Target: ureidoglycolate hydrolase from Bacillota, possibly a single domain of the protein.

Target sequence: MKKIKVEQLTKEAFAEFGEVLSYEGREDCGAKGSHTWYPQVVVRDTPTSINLMEVFRKPFTVKKFEAHDHTEENLFAMTGGIIVPFAPAGKPDPDKVRAFYIPKGMGISCKPGVWHWAPNTLDDSVHCLVIFKNNTSHEDIYFDELPEEIGLEL

Starting minibinder: QSPLEASKSYRLERYAGDPEDLESFISHALSSDDPEFREALREAVSQSGSEAVRETYERVAEEALR

In silico complex, binder last:
């Protein structure tokens, strides 16, 4: 079984798949002594749904992928860090599969057409937010598979 | 080539031999409110070697102007 190393989430490493949604490099517009405020991390101009997902620890492998053609997908790790595999859009290429660790409290914006799959976790479970164009899961979801499983190494 | 153009090209290739799926896919893709997404389909169609893909796109696109 082919194995790939889970990468640390950096803007440079993730750039081919999308953007990192984090506090880094953003101005805090909050109230000193009360709270921070980082506005406009994502700005959307289409009807949009916010979806709740609880993911459970499973074998650290990937074979199946999904993609959405008409929306970015925002995924946030709420209660713990998550591990997510990605592949470039088009025919799934086993040699271009990558995986990233998304720390608790951070997220990503996945480009339309980019292959991805349900997160994994080192905890028993983690809660996530998934944000994309309304009705994406019914109207704009495509599946494919790699010829063989790829192992994800921490 | 953008990720979306690559995705549309792959899907057109997969559906080229299935007239009902091809029409459904093209019709759904053209229904997008975002011109960038519609343009990505147009670019993918232009790069396809399939007459079925081109003819289906032209017919569905013409119907969408109504």
């Amino acid at each position: 079984m082919k194995k790939i190393k889970v990468e640390q989430l950096t803007k440079e490493a993730f750039a081919e798949f999308g953007e990192v949604l984090s506090y880094e490099g953003r101005e805090d517009c909050g109230a000193k002594g009360s709270h921070t405020w980082y506005p406009q991390v994502v700005v959307r101009d289409t009807p949009t749904s916010i979806n709740l997902m609880e993911v459970f620890r499973k074998p650290f492998t990937v074979k199946k992928f999904e993609a959405h053609d008409h929306t970015e997908e925002n995924l946030f790790a709420m209660t713990g860090g998550i591990i997510v595999p990605f592949a470039p859009a088009g025919k799934p290429d086993p040699d271009k599969v990558r995986a990233f660790y998304i720390p608790k409290g951070m997220g990503i914006s996945c480009k339309p057409g980019v292959w991805h799959w349900a997160p994994n976790t080192l905890d028993d479970s983690v809660h996530c937010l998934v944000i994309f164009k309304n009705n994406t899961s019914h109207e704009d979801i495509y599946f494919d598979e790699l010829p063989e499983e790829i192992g994800l190494e921490l | 080539q953008s990720p979306l153009e690559a995705s549309k090209s792959y899907r057109l290739e997969r559906y080229a031999g299935d007239p009902e799926d091809l029409e459904s896919f093209i019709s759904h893709a053209l229904s997008s409110d975002d011109p960038e997404f519609r343009e990505a389909l147009r670019e993918a169609v232009s790069q396809s070697g399939s007459e079925a893909v081109r003819e289906t796109y032209e017919r569905v696109a013409e119907e969408a102007l109504r």

None of these binders was made or assayed; all structures and binding effects are computed predictions.

## Variant 1

After p.Leu4Tyr and p.Ala6Phe in the binder's first helix, predicted affinity for the target was far lower. Leu4 had rested against target Asp69 and Ala6 against target Ala89, both in loops. No reliable complex could be modelled. The aromatic rings may have crowded these loops, although neither substitution was assessed alone.

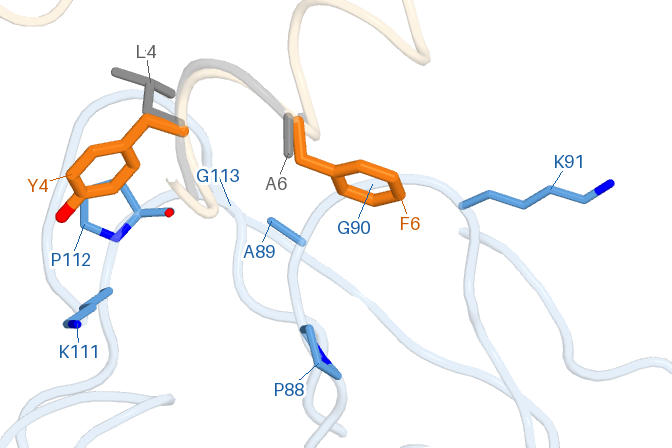
Substitutions p.Leu4Tyr and p.Ala6Phe near target Ala89 and Pro112, overlaid on the earlier pose, with old side chains gray, new ones orange and target residues blue. Throughout, dashed lines are the polar contacts of just the one model drawn; the text goes by what most predictions agree on, which may be fewer bonds.

## Variant 2

What p.Ala6Pro did was sharply reduce predicted binding. Alanine had touched target Ala89, whereas the proline variant had no dependable placement. Proline lacks a backbone amide hydrogen and may have distorted the first helix.

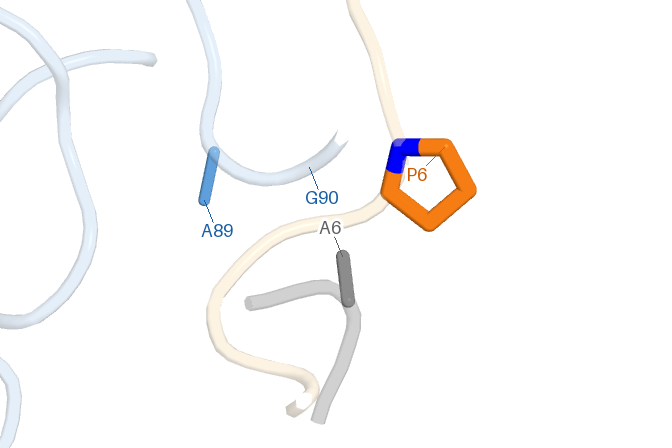
Substitution p.Ala6Pro near target Ala89 and Gly90, overlaid on the earlier pose.

## Variant 3

With p.Ser24Ala, predicted affinity stayed about where it was. Neither residue at this second-helix position made lasting contact with the target, which probably explains the tolerance. Binder Lys8 lost its packing against target Asp69 at no evident cost. The starting design remained the running best.

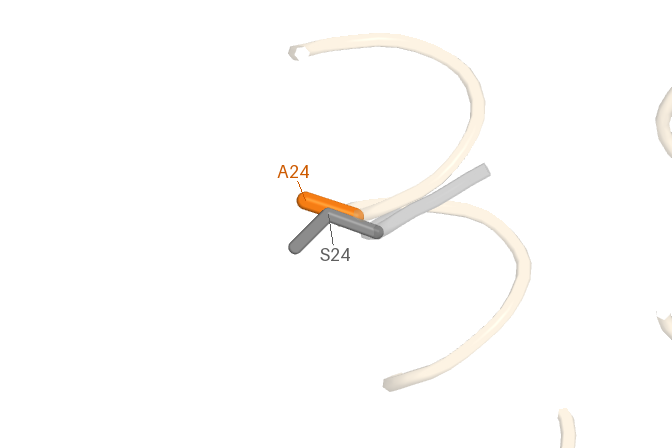
Substitution p.Ser24Ala, with no target residue near enough to draw.

## Variant 4

After p.Tyr10Glu in the first helix, predicted affinity was much lower. Tyr10 had lain against target Gly90, Lys91, Pro92 and Trp115 while hydrogen bonding to Asp144 on a target strand. The variant's binding mode was uncertain, but glutamate would remove the aromatic surface and bring a negative charge toward that aspartate.

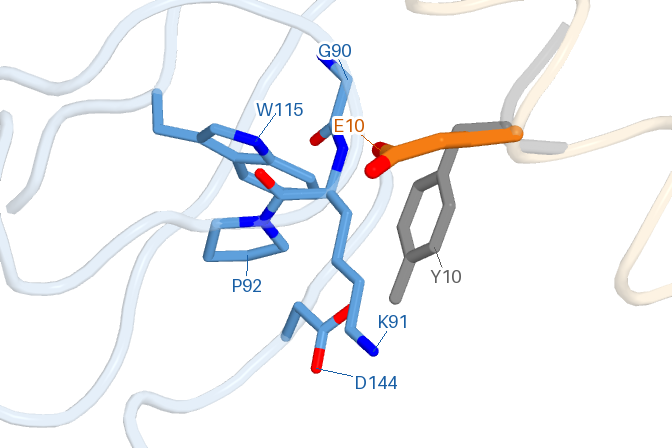
Substitution p.Tyr10Glu near target Pro92, Trp115 and Asp144, overlaid on the earlier pose.

## Variant 5

Together, p.Ser7Asn and p.Tyr10Ser greatly reduced predicted binding. These first-helix residues had formed hydrogen bonds, Ser7 to target Asp69 and Tyr10 to target Asp144, and no trustworthy arrangement replaced them. Serine at position 10 was probably too short to span the site despite its hydroxyl, but the two effects could not be separated.

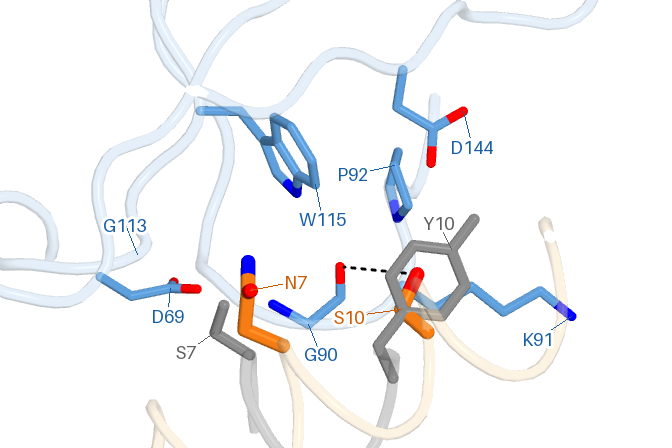
Substitutions p.Ser7Asn and p.Tyr10Ser with target Asp69, Trp115 and Asp144.

## Variant 6

With p.His28Tyr in the second helix and p.Asp34Glu in the following loop, predicted affinity rose. His28 had hydrogen bonded to the backbone of target Glu139 and touched Asp140. Tyr28 gave up that bond but lay against target His70, Glu139 and Asp140. Glu34 grazed target Thr46, whereas Asp34 had made no persistent contact.

Elsewhere, binder Ala6 and Lys8 lost their packing against target Ala89 and Asp69, respectively. The larger ring's broader coverage was a plausible, though unisolated, source of the gain. Both substitutions were carried into the new running best.

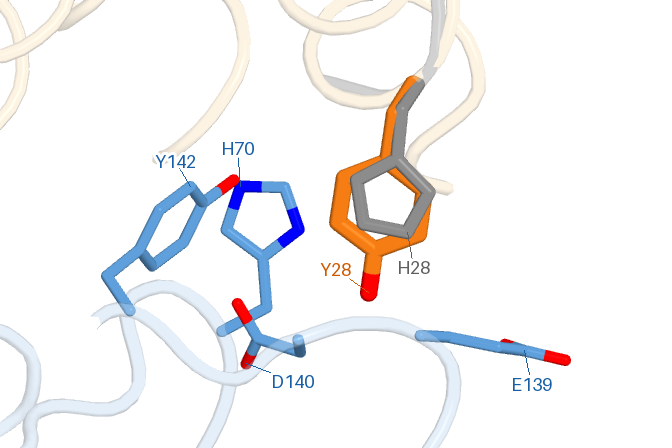
Substitution p.His28Tyr with target His70, Glu139 and Asp140.

## Variant 7

After p.Arg14Tyr in the first helix, predicted affinity was lower than that of the running best. Arg14 had formed a salt bridge with target Asp144, and the variant could not be placed with confidence. A neutral tyrosine cannot form that ion pair, suggesting that the positive charge mattered.

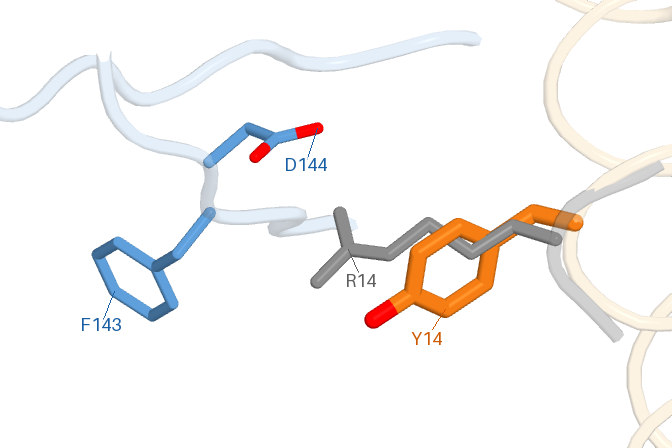
Substitution p.Arg14Tyr with target Phe143 and Asp144.

## Variant 8

What p.Phe25Lys did was markedly weaken predicted binding. From the second helix, Phe25 had leaned on Tyr142 in a target strand. Lysine gave no credible complex, perhaps because a flexible, charged chain was a poor replacement for a flat ring against the tyrosine.

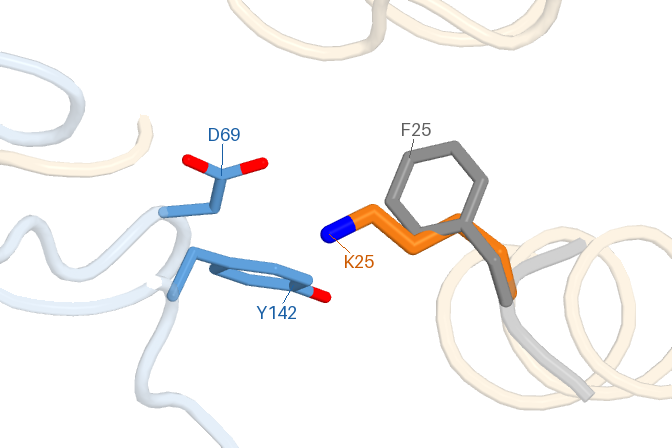
Substitution p.Phe25Lys near target Asp69 and Tyr142, overlaid on the earlier pose.

## Variant 9

With p.Lys8Gly in the first helix, predicted affinity fell steeply. Lys8 had made a salt bridge to target Asp69 and a hydrogen bond to His70. The variant's placement was unresolved. Glycine has no side chain to reach this loop and may also have loosened the helix.

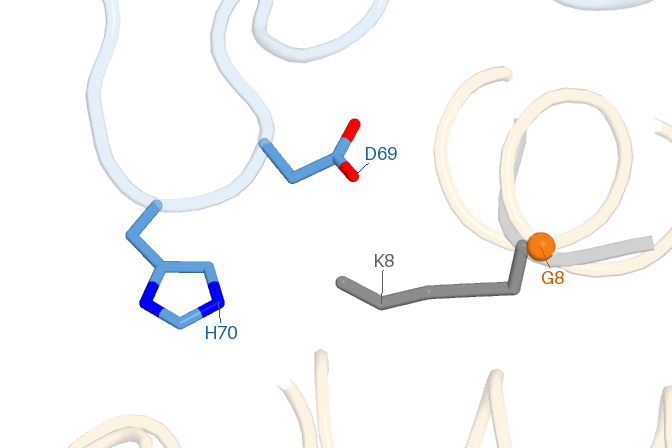
Substitution p.Lys8Gly with target Asp69 and His70.

## Variant 10

After p.Leu4Asn, predicted affinity was far lower, and no reliable binding mode emerged. Leu4 had only brushed target Asp69 and Pro112, so its contacts did not explain a loss this large. Leucine may have helped maintain the binder's own structure.

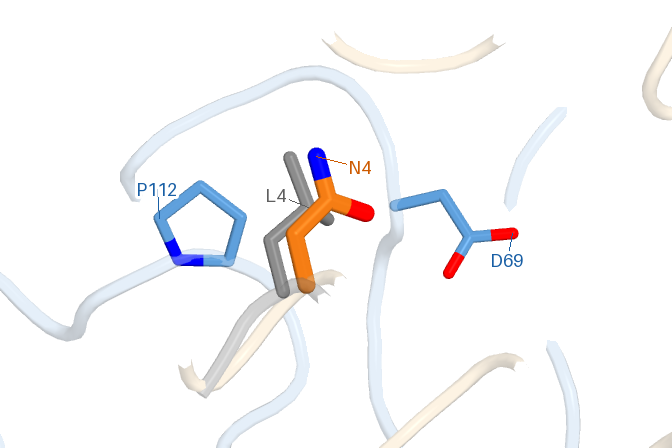
Substitution p.Leu4Asn with target Asp69 and Pro112.

## Variant 11

What p.Glu36Arg did was boost predicted binding. Glu36, in the third helix, had no sustained contact with the target, whereas Arg36 formed a salt bridge with Glu72 in a target loop. The charge reversal apparently supplied a complementary partner for this acidic surface. The variant became the running best.

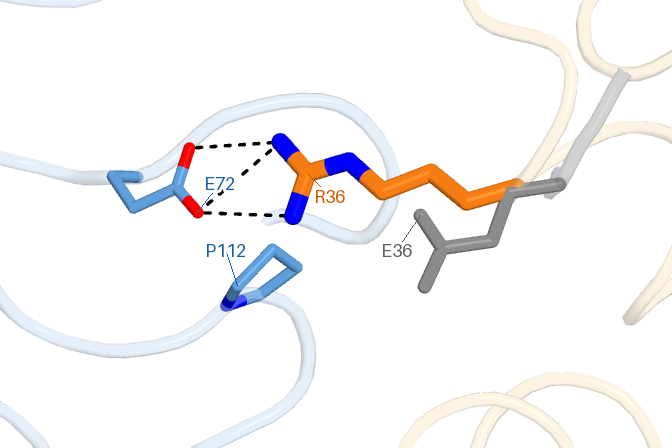
Substitution p.Glu36Arg with target Glu72 and Pro112.

## Variant 12

With p.Lys8Tyr and p.Ser32Gln, predicted affinity rose. By this stage Lys8 was hydrogen bonded to target His70 and the backbone of Asp69. Tyr8 kept a bond to His70 and laid its ring against both residues. In the loop after the second helix, Ser32 had not engaged the target consistently, but the longer Gln32 touched target His70 and hydrogen bonded to Lys133.

Binder Leu4 and Phe37 lost contact with target Pro112, and binder Glu34 came near the similarly charged target Asp45. The added contacts around His70 presumably outweighed these changes, although neither substitution could be credited alone. Both were retained in the running best.

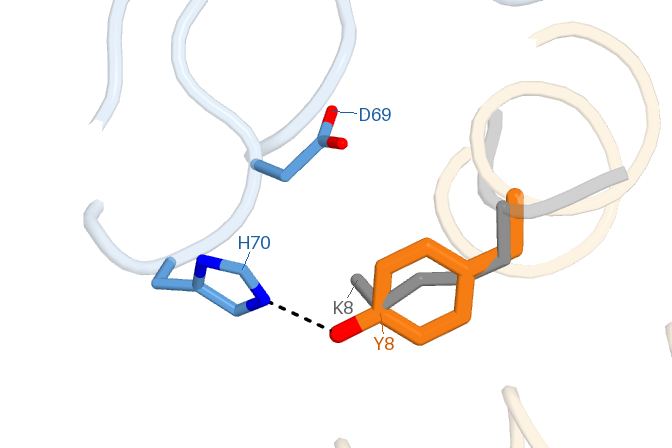
Substitution p.Lys8Tyr with target Asp69 and His70.

## Variant 13

After p.Tyr8Phe, predicted affinity was much lower. Tyr8 had contacted target Asp69 and hydrogen bonded to His70, whereas the variant lacked a dependable placement. Only the hydroxyl had been removed, which pointed to the importance of the bond to His70. Lysine had also made that bond, while glycine could not.

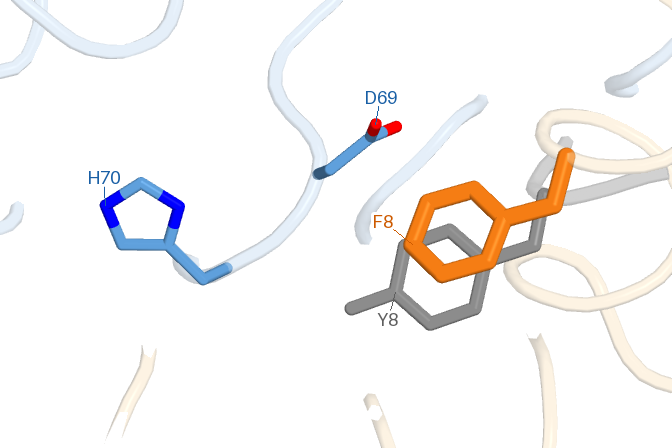
Substitution p.Tyr8Phe with target Asp69 and His70.

## Variant 14

What p.Tyr10Phe did was severely reduce predicted binding, leaving the complex poorly defined. Phenylalanine kept a ring that could in principle cover target Pro92 and Trp115, but lacked the hydroxyl that had bonded to Asp144. Aromatic bulk alone thus appeared insufficient.

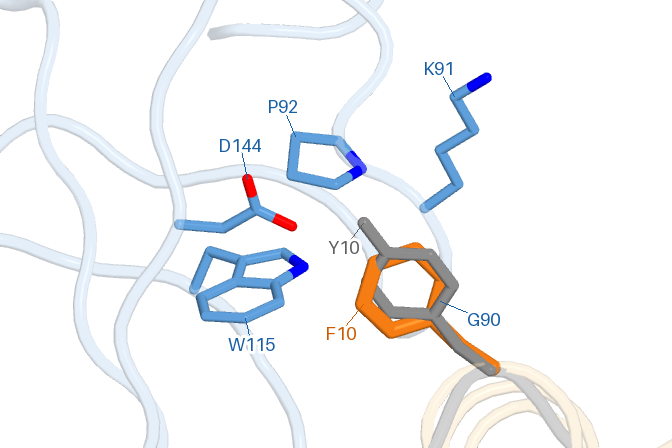
Substitution p.Tyr10Phe near target Pro92, Trp115 and Asp144, overlaid on the earlier pose.

## Variant 15

With p.Tyr10His and p.Phe25His, predicted affinity fell sharply. His10 preserved the hydrogen bond to target Asp144 and contact with Gly90 and Lys91, but no longer reached Pro92 or Trp115. His25 still lay against target Tyr142 and added a hydrogen bond to it. The smaller, more polar rings may have buried too little hydrophobic surface, though either substitution could have been responsible.

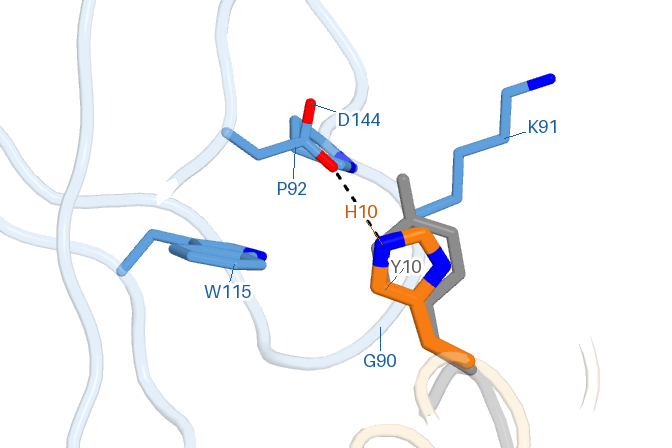
Substitution p.Tyr10His with target Gly90, Lys91, Pro92, Trp115 and Asp144.

## Variant 16

After p.Leu4Lys and p.Tyr8His, predicted affinity was far lower, with no convincing complex. Leu4 and Tyr8 had both touched target Asp69, and Tyr8 had bonded to His70. Histidine can form hydrogen bonds but may have been too short here. Since replacing Leu4 alone had already been costly in the predictions, the cause remained ambiguous.

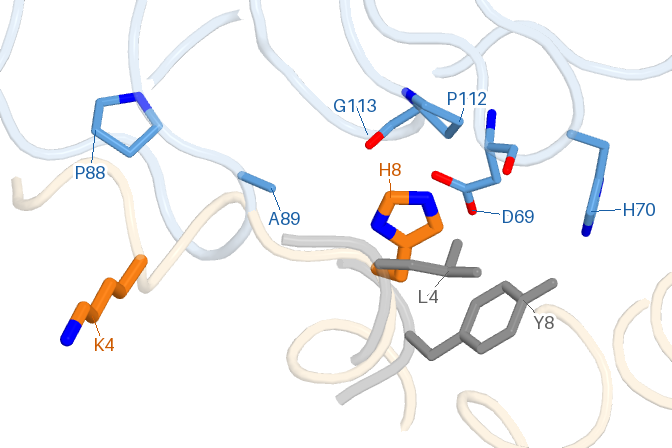
Substitutions p.Leu4Lys and p.Tyr8His near target Asp69, His70 and Pro112, overlaid on the earlier pose.

## Variant 17

What p.Phe25Tyr did was strengthen predicted binding. Tyr25 preserved the ring contact with target Tyr142 and added a hydrogen bond to Asp69. Binder Arg11 also gained contact with target Trp115, while binder Tyr8 lost its packing against Asp69. The hydroxyl seemed to satisfy a nearby acceptor without sacrificing aromatic surface, and the substitution was kept.

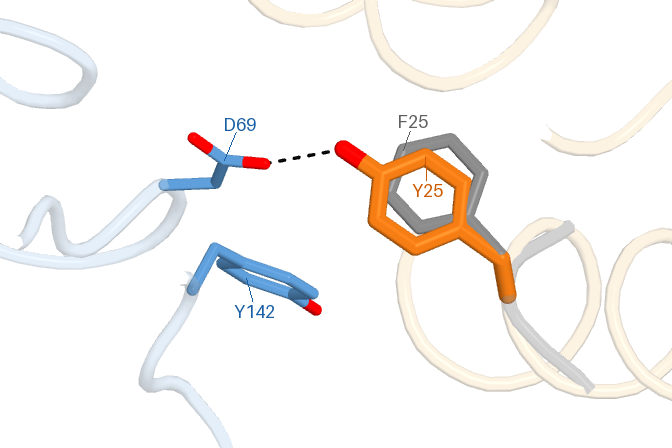
Substitution p.Phe25Tyr with target Asp69 and Tyr142.

## Final design

Variant 17 was the best overall, with a confidently modelled interface and far stronger predicted binding than the starting design. It carried p.Lys8Tyr, p.Phe25Tyr, p.His28Tyr, p.Ser32Gln, p.Asp34Glu and p.Glu36Arg.

Final sequence: QSPLEASYSYRLERYAGDPEDLESYISYALSQDEPRFREALREAVSQSGSEAVRETYERVAEEALR

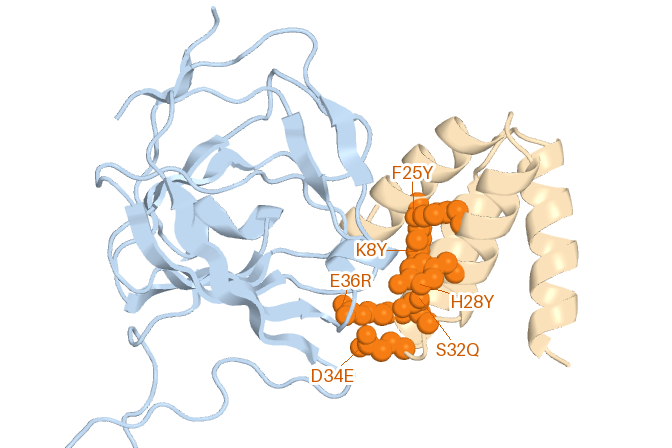
The final complex, with the target pale blue, the binder pale orange and side chains differing from the start as orange spheres.

## What the predictions favored

The predictions favored tyrosines that combined ring contact with a hydrogen bond. Binder Tyr10 covered target Gly90 to Pro92 and Trp115 while bonding to Asp144, Tyr8 bonded to target His70, and Tyr25 linked target Tyr142 and Asp69. Phenylalanine was inferior at all three positions. Binder Tyr28 and Gln32 added coverage around target His70, although each arrived with another substitution.

Positive charges were favored opposite the target's acidic residues, with binder Arg14 at Asp144 and Arg36 at Glu72. Binder Ser7 and Arg11 engaged target Asp69, and binder Phe37 touched target His70, but their individual contributions were not isolated.

The predictions argued for keeping binder Leu4 and Ala6, as every variant replacing either fared far worse. They also argued against proline at position 6, glycine at 8, lysine at 25, any tested replacement of Tyr10, and loss of the charge at 14. Position 24, away from the interface, tolerated either serine or alanine.